The target was a response regulator from Mesorhizobium.

Target sequence: MTKVSSAGRFDRAFKPQLAFSRDDISAGQATRTAGRSILIVEDDYLIALDTEAGLTAAGFSLAGTAVSADQAVSIALSTRPALVLMDIRLLGKRDGIDAALELYRNHGIRSIFTTAHGDHEMKLRAEAARPLGWVQKPYSIMVLVEAIRNGFQELDQQN

Starting minibinder sequence: SAKEAAIARLRREVPPGSKDPAQFLAVLREVAADPSLSFEDKVDVLFGVFQPEPRPDPPDGSTPEDEARHLARKNRTVRVVIRSLLERYLAARQ

Folding the sequences together gives this model.
Amino acid sequence: MTKVSSAGRFDRAFKPQLAFSRDDISAGQATRTAGRSILIVEDDYLIALDTEAGLTAAGFSLAGTAVSADQAVSIALSTRPALVLMDIRLLGKRDGIDAALELYRNHGIRSIFTTAHGDHEMKLRAEAARPLGWVQKPYSIMVLVEAIRNGFQELDQQN
Amino acid sequence: SAKEAAIARLRREVPPGSKDPAQFLAVLREVAADPSLSFEDKVDVLFGVFQPEPRPDPPDGSTPEDEARHLARKNRTVRVVIRSLLERYLAARQ
Repeated sequence: MTKVSSAGRFDRAFKPQLAFSRDDISAGQATRTAGRSILIVEDDYLIALDTEAGLTAAGFSLAGTAVSADQAVSIALSTRPALVLMDIRLLGKRDGIDAALELYRNHGIRSIFTTAHGDHEMKLRAEAARPLGWVQKPYSIMVLVEAIRNGFQELDQQN
Repeated sequence: SAKEAAIARLRREVPPGSKDPAQFLAVLREVAADPSLSFEDKVDVLFGVFQPEPRPDPPDGSTPEDEARHLARKNRTVRVVIRSLLERYLAARQ
């Protein structure tokens, strides 16, 4: 069986014509010009696939999936997600806390951290990014959805 | 056993270390449709084909016990993820 379905991942979130063809400056200027979307930052492809499928089934819009801190910042700047699901351990030299700090301090984009293991020092460093929450791996999609809803509720109280 | 035979067959079809979501979904669909496998056997087959491998370049100072612990944590997470994906696939077919 060789047929592969990519529909649930995929085509609609990545239709770059609208994102690219309009106005490159306008695409980067307004954090709220699109509806509220979620960026997934996760370097394990099966975890990312499960998270994408589960959040889509729960009715959330996805800004995309990043596998590194650099990619997370790049995608977040172009798509302006309402929040980021940020795995702390990522490919490359910078971790997810570094990415979350940059996104918060420079662009006002906040994160929910996911982690398999978090020590006291890691959590202290992360507090400067004003996280919307923490979710420990492994997690069910229901736990993740609850964390996201609480995160949106906190964001709504800021406005 | 039926699940061991399925794992051996599918491992010949899936490149070792594949990180291709489309490949995973194709195998998921085939395993989900197999009436000879219970739900738990389907999870076991998918995990047997797609389980994580030990990392090739462990950090300096890492002991074999550290590497075993790292792999055990990854295995638990990946198994939960595989179960979740299978459950979602089967529910969508209803």

Every structure here was computed, and every binding outcome was predicted from a modeled interface rather than measured.

The first mutant, F24V, changed a residue in binder helix 2 that rested against the target's Leu46. Predicted affinity fell, and the starting design remained the baseline. Val24 touched target Tyr45 instead, binder Phe50 picked up both Tyr45 and Leu46, and binder Pro21 lost Tyr45. Valine was probably too short to fill the space left by the ring.

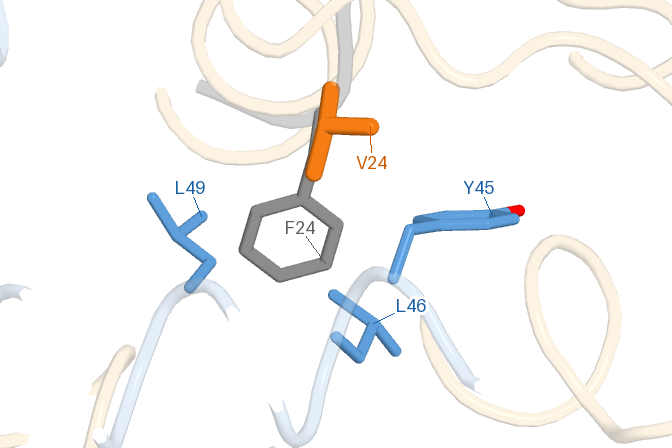
F24V near target Tyr45, Leu46 and Leu49 (blue), with the old side chain gray, the new one orange and the old binder laid onto the new pose. Dashes in these pictures mark polar contacts in a single prediction; only those that persist from model to model count as bonds in the text.

F24Y added a hydroxyl to that same ring beside target Leu46. This mutant was predicted to bind far more weakly. It could not be placed reliably on the target, so there were no contacts to interpret, though burying a polar group in a greasy site would plausibly be costly. Phe24 stayed.

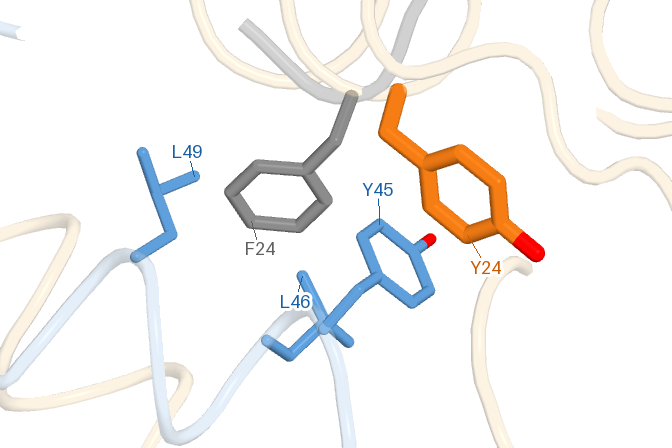
F24Y laid onto the earlier design's pose, with target Tyr45, Leu46 and Leu49.

S18N/R88K paired two replacements. The binder's loop residue Ser18 only grazed target Tyr45, while Arg88 in helix 4 formed a salt bridge with target Asp50 and leaned on Ala53. Predicted binding was weaker, and neither was kept. Asn18 hydrogen-bonded to Tyr45, and Lys88 retained both of arginine's partners. Binder Leu25 gained target Phe10, while binder Lys19 lost Tyr45. These contacts offered no clear explanation, and neither replacement could be blamed individually.

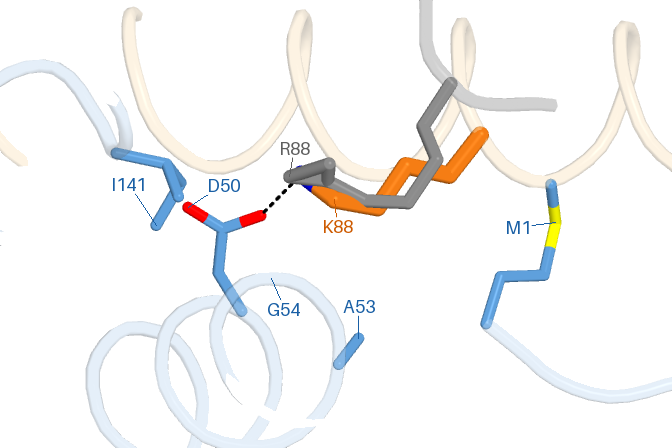
R88K with target Met1, Asp50, Ala53, Gly54 and Ile141.

Q23L replaced a glutamine in binder helix 2 that had no lasting contact with the target. Predicted affinity rose, and this mutant became the baseline. The binder shifted, bringing Leu23 and Val27 against target Phe10 and Glu30 into a salt bridge with target Arg9. A hydrophobic surface for the phenyl ring, together with that charge pair, seemingly outweighed the approach of the binder's own Arg9 to the target's Arg9.

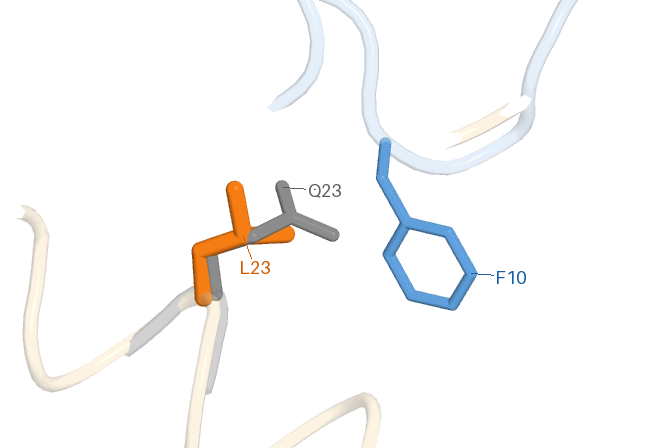
Q23L beside target Phe10, with the old binder laid onto the new pose.

In binder helix 1, E13H exchanged a glutamate that lay against target Phe10. Predicted affinity decreased, so Glu13 was retained. The pose shifted and His13 found no steady partner. Although the two Arg9 side chains moved apart, losing some of the cover on Phe10 may have mattered more than relieving their repulsion.

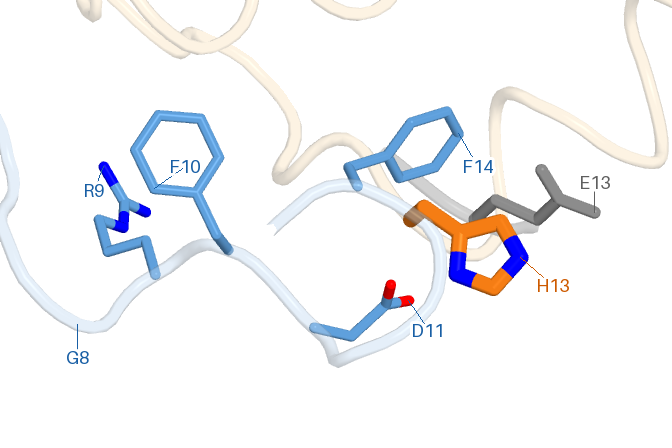
E13H with target Gly8, Arg9, Phe10, Asp11 and Phe14.

E13D/L23A shortened two binder side chains that both touched target Phe10. Predicted binding was much weaker than the baseline's. Neither new residue held on to the target, and in the shifted pose binder Val27 left Phe10 and binder Glu30 lost its bridge to target Arg9. The whole patch appeared to have come apart, though each replacement's share was unknown.

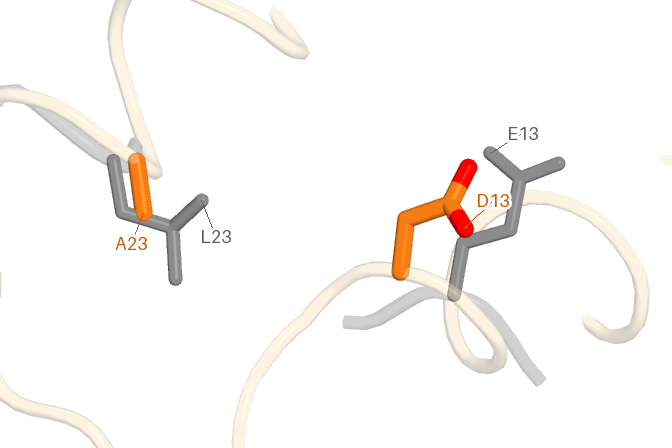
E13D/L23A, with the old binder laid onto the new pose.

K19P altered a binder loop residue lying against target Tyr45. Predicted affinity fell sharply, and the lysine stayed. The contacts did not account for this: Pro19 still touched Tyr45, binder Phe24 joined it there, and binder Leu10 reached target Phe10. Proline restricts the backbone and lacks an amide hydrogen, so strain in the loop was one possibility.

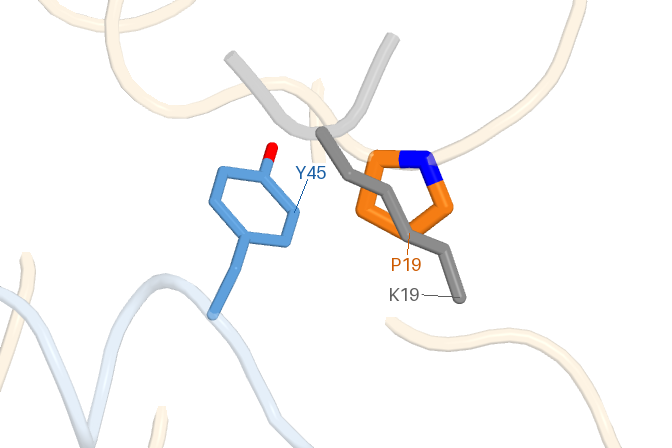
K19P next to target Tyr45.

L85D put aspartate in binder helix 4, where leucine had sat against target Leu49 and Asp50. Predicted affinity was far lower, leaving the baseline as it was. No trustworthy pose emerged. The likely trouble was that a hydrophobic partner for Leu49 had been traded for a negative charge beside the already negative Asp50.

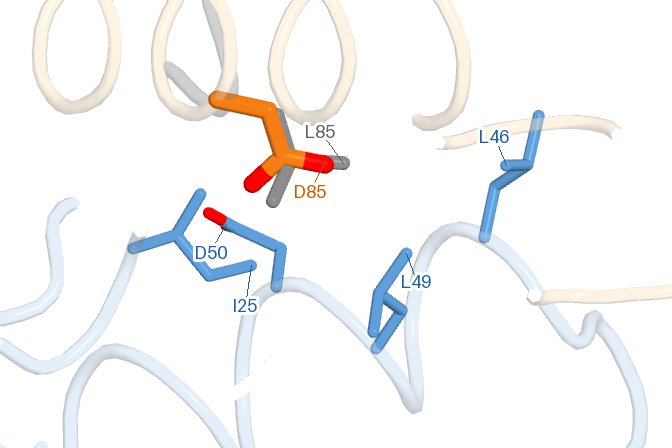
L85D laid onto the earlier design's pose, with target Ile25, Leu46, Leu49 and Asp50.

R73D reversed a charge in the same helix, where arginine had touched target Ala116 and His117. The mutant was predicted to bind more tightly and took over as the baseline, carrying Leu23 with it. Asp73 kept both contacts and added a hydrogen bond to His117, while binder Arg76 settled against target Pro138. The short carboxylate probably suited this polar site better than a long, positive side chain.

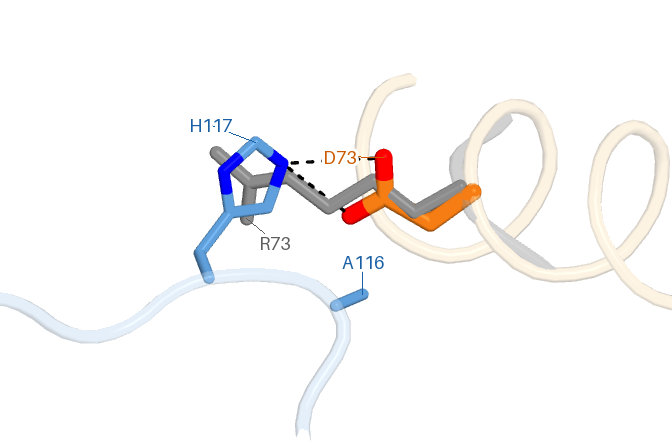
R73D with target Ala116 and His117.

R29A trimmed an arginine in binder helix 2 that made no consistent contact with the target. Predicted affinity was essentially unchanged, and the baseline stood. Ala29 was likewise unengaged, and binder Val14 lost its contact with target Phe10. Position 29 apparently contributed little to the interface.

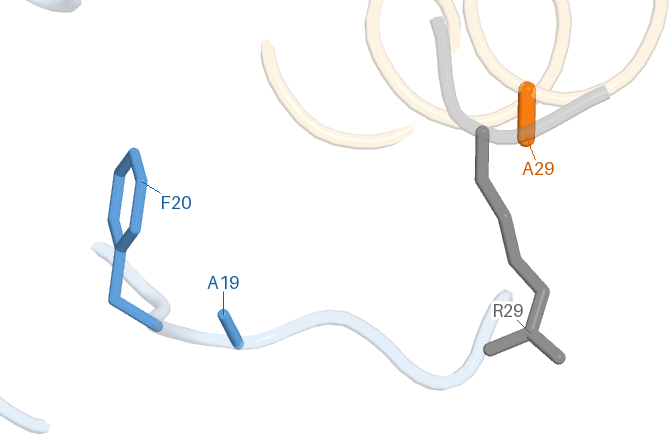
R29A with target Ala19 and Phe20.

L23V/R29A combined that trim with a smaller side chain in place of binder Leu23, a partner of target Phe10. Predicted binding stayed about level, and the pair was not adopted. Val23 still reached Phe10, suggesting that either branched hydrophobic residue could serve. Elsewhere, binder Glu13 gained a backbone-to-backbone hydrogen bond with target Arg9, binder Arg55 approached the like-charged target Arg89, and binder Pro21 lost target Leu49.

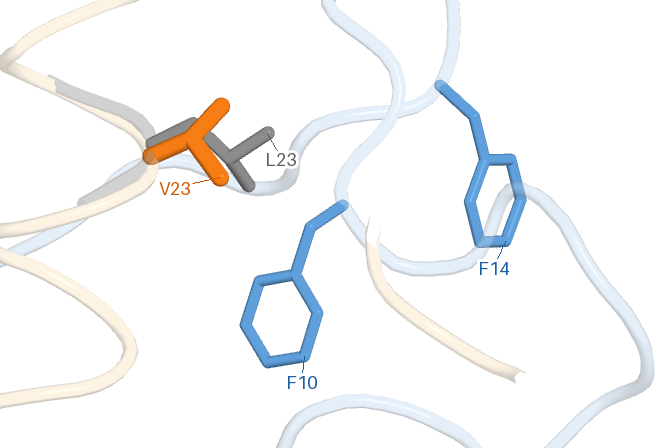
L23V with target Phe10 and Phe14.

R29A/V81A joined the same trim to a replacement in binder helix 4, where Val81 touched target Leu46, Ile47 and Asp50. Predicted affinity increased, and both replacements entered the baseline. Ala81 kept Ile47 and Asp50 but no longer reached Leu46. Binder Lys74 drew near target Lys137, and binder Arg76 left target Pro138. Since R29A alone had made little difference, V81A was the likelier cause. The contacts did not show why, but a smaller side chain may have let the helix sit more comfortably.

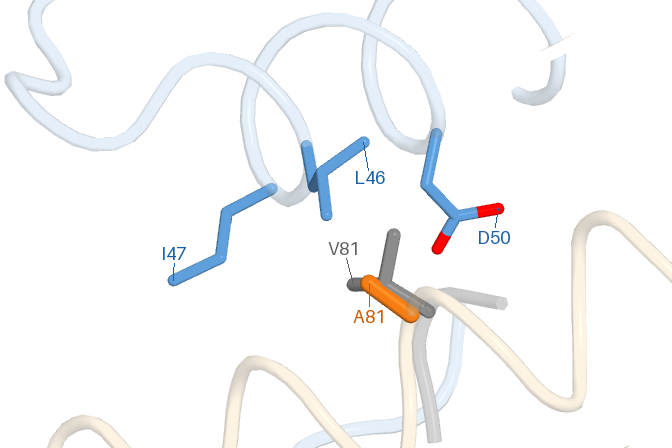
V81A with target Leu46, Ile47 and Asp50.

L10F enlarged Leu10 in binder helix 1, which lay against the target's Phe10. Predicted affinity held roughly steady, so leucine remained. The new ring touched the same target residue, and pairing two aromatics seemed to offer no advantage over the existing hydrophobic contact.

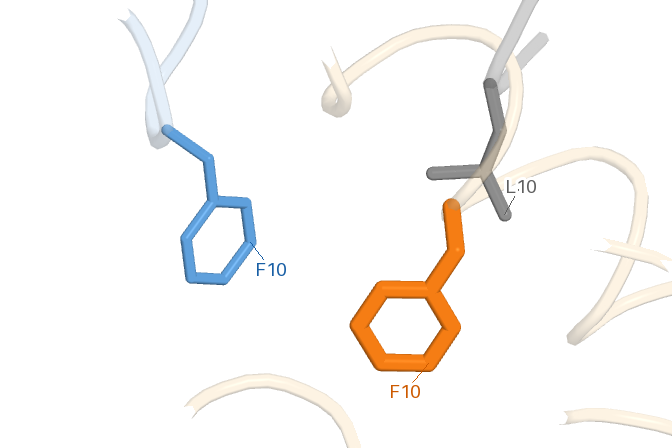
The binder's L10F beside the target's Phe10.

E30Y replaced the glutamate in binder helix 2 that formed a salt bridge with target Arg9. This mutant was predicted to bind about as tightly as the baseline and was set aside. Tyr30 lay against target Phe10 instead, and binder Glu13 also lost its bridge to that arginine. Added packing may have roughly repaid the lost charge pairs.

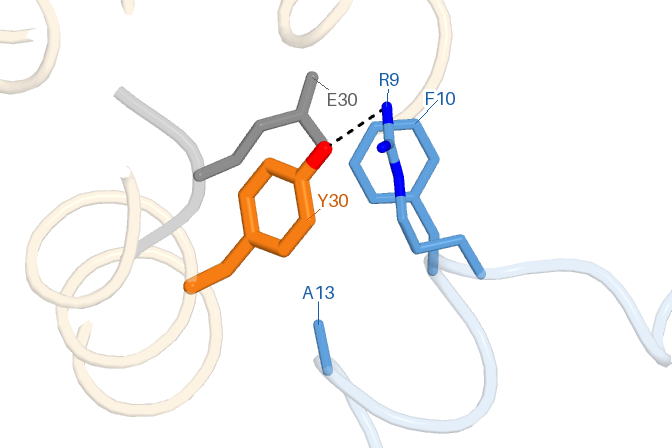
E30Y with target Arg9, Phe10 and Ala13.

A26E introduced a charge in binder helix 2, where alanine had touched target Phe14. There was no appreciable change in predicted affinity, and Ala26 stayed. Glu26 had no persistent target contact, which suggested that the small contact with Phe14 was dispensable.

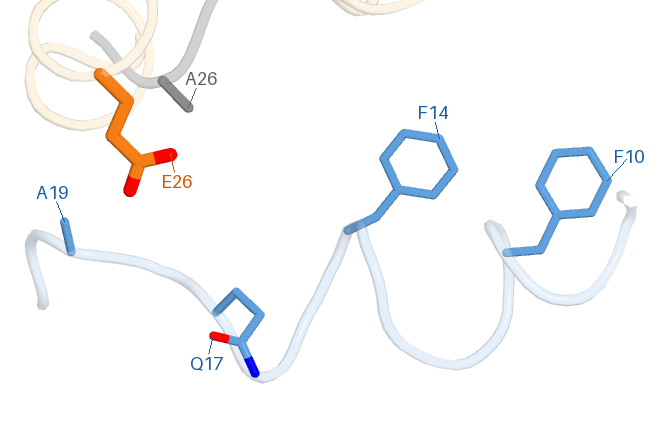
A26E with target Phe10, Phe14, Gln17 and Ala19.

The highest-ranked design of the series carried Q23L/R29A/R73D/V81A. Its interface was modeled with confidence, and it was predicted to bind far more tightly than the start.

Its sequence: SAKEAAIARLRREVPPGSKDPALFLAVLAEVAADPSLSFEDKVDVLFGVFQPEPRPDPPDGSTPEDEARHLADKNRTVRVAIRSLLERYLAARQ

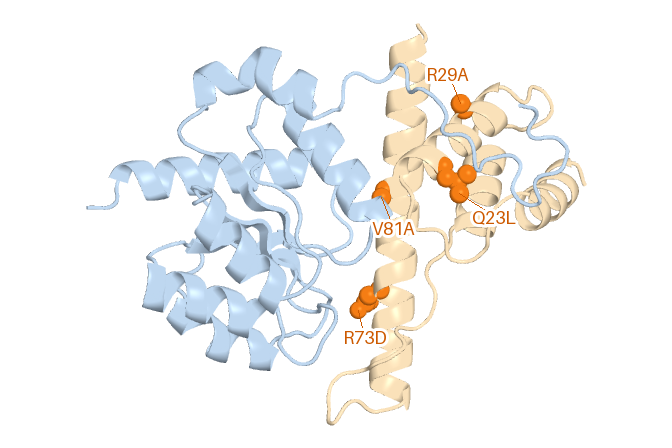
The whole final complex, with the target pale blue, the binder pale orange and the side chains that differ from the start as orange spheres.

So what did this target want from a binder? The predictions favored hydrophobic cover for the target helix bearing Tyr45, Leu46, Ile47 and Leu49, supplied in part by binder Pro21, Phe24, Ala81 and Leu85. Fit appeared to matter: phenylalanine outranked both valine and tyrosine at position 24, while position 81 seemed to prefer a small side chain. Binder Ser84 added a hydrogen bond to target Asp50, though it was never varied.

They also favored a nonpolar cradle for target Phe10, built from binder Leu10, Val14, Leu23 and Val27, with binder Glu13 and Glu30 pairing with target Arg9. This patch was more forgiving, accepting phenylalanine at 10, valine at 23 and tyrosine at 30. At binder position 73, aspartate was preferred to arginine, and in the final model it formed a salt bridge with target Arg89, while the neighboring binder Lys74 paired with target Glu42 and Asp43.

What the predictions most strongly disfavored in the binder was a hydroxyl on the ring at 24, aspartate at 85, proline at 19, and shortening residues 13 and 23 together. Histidine at 13 and the S18N/R88K pair also lowered predicted affinity, by smaller margins.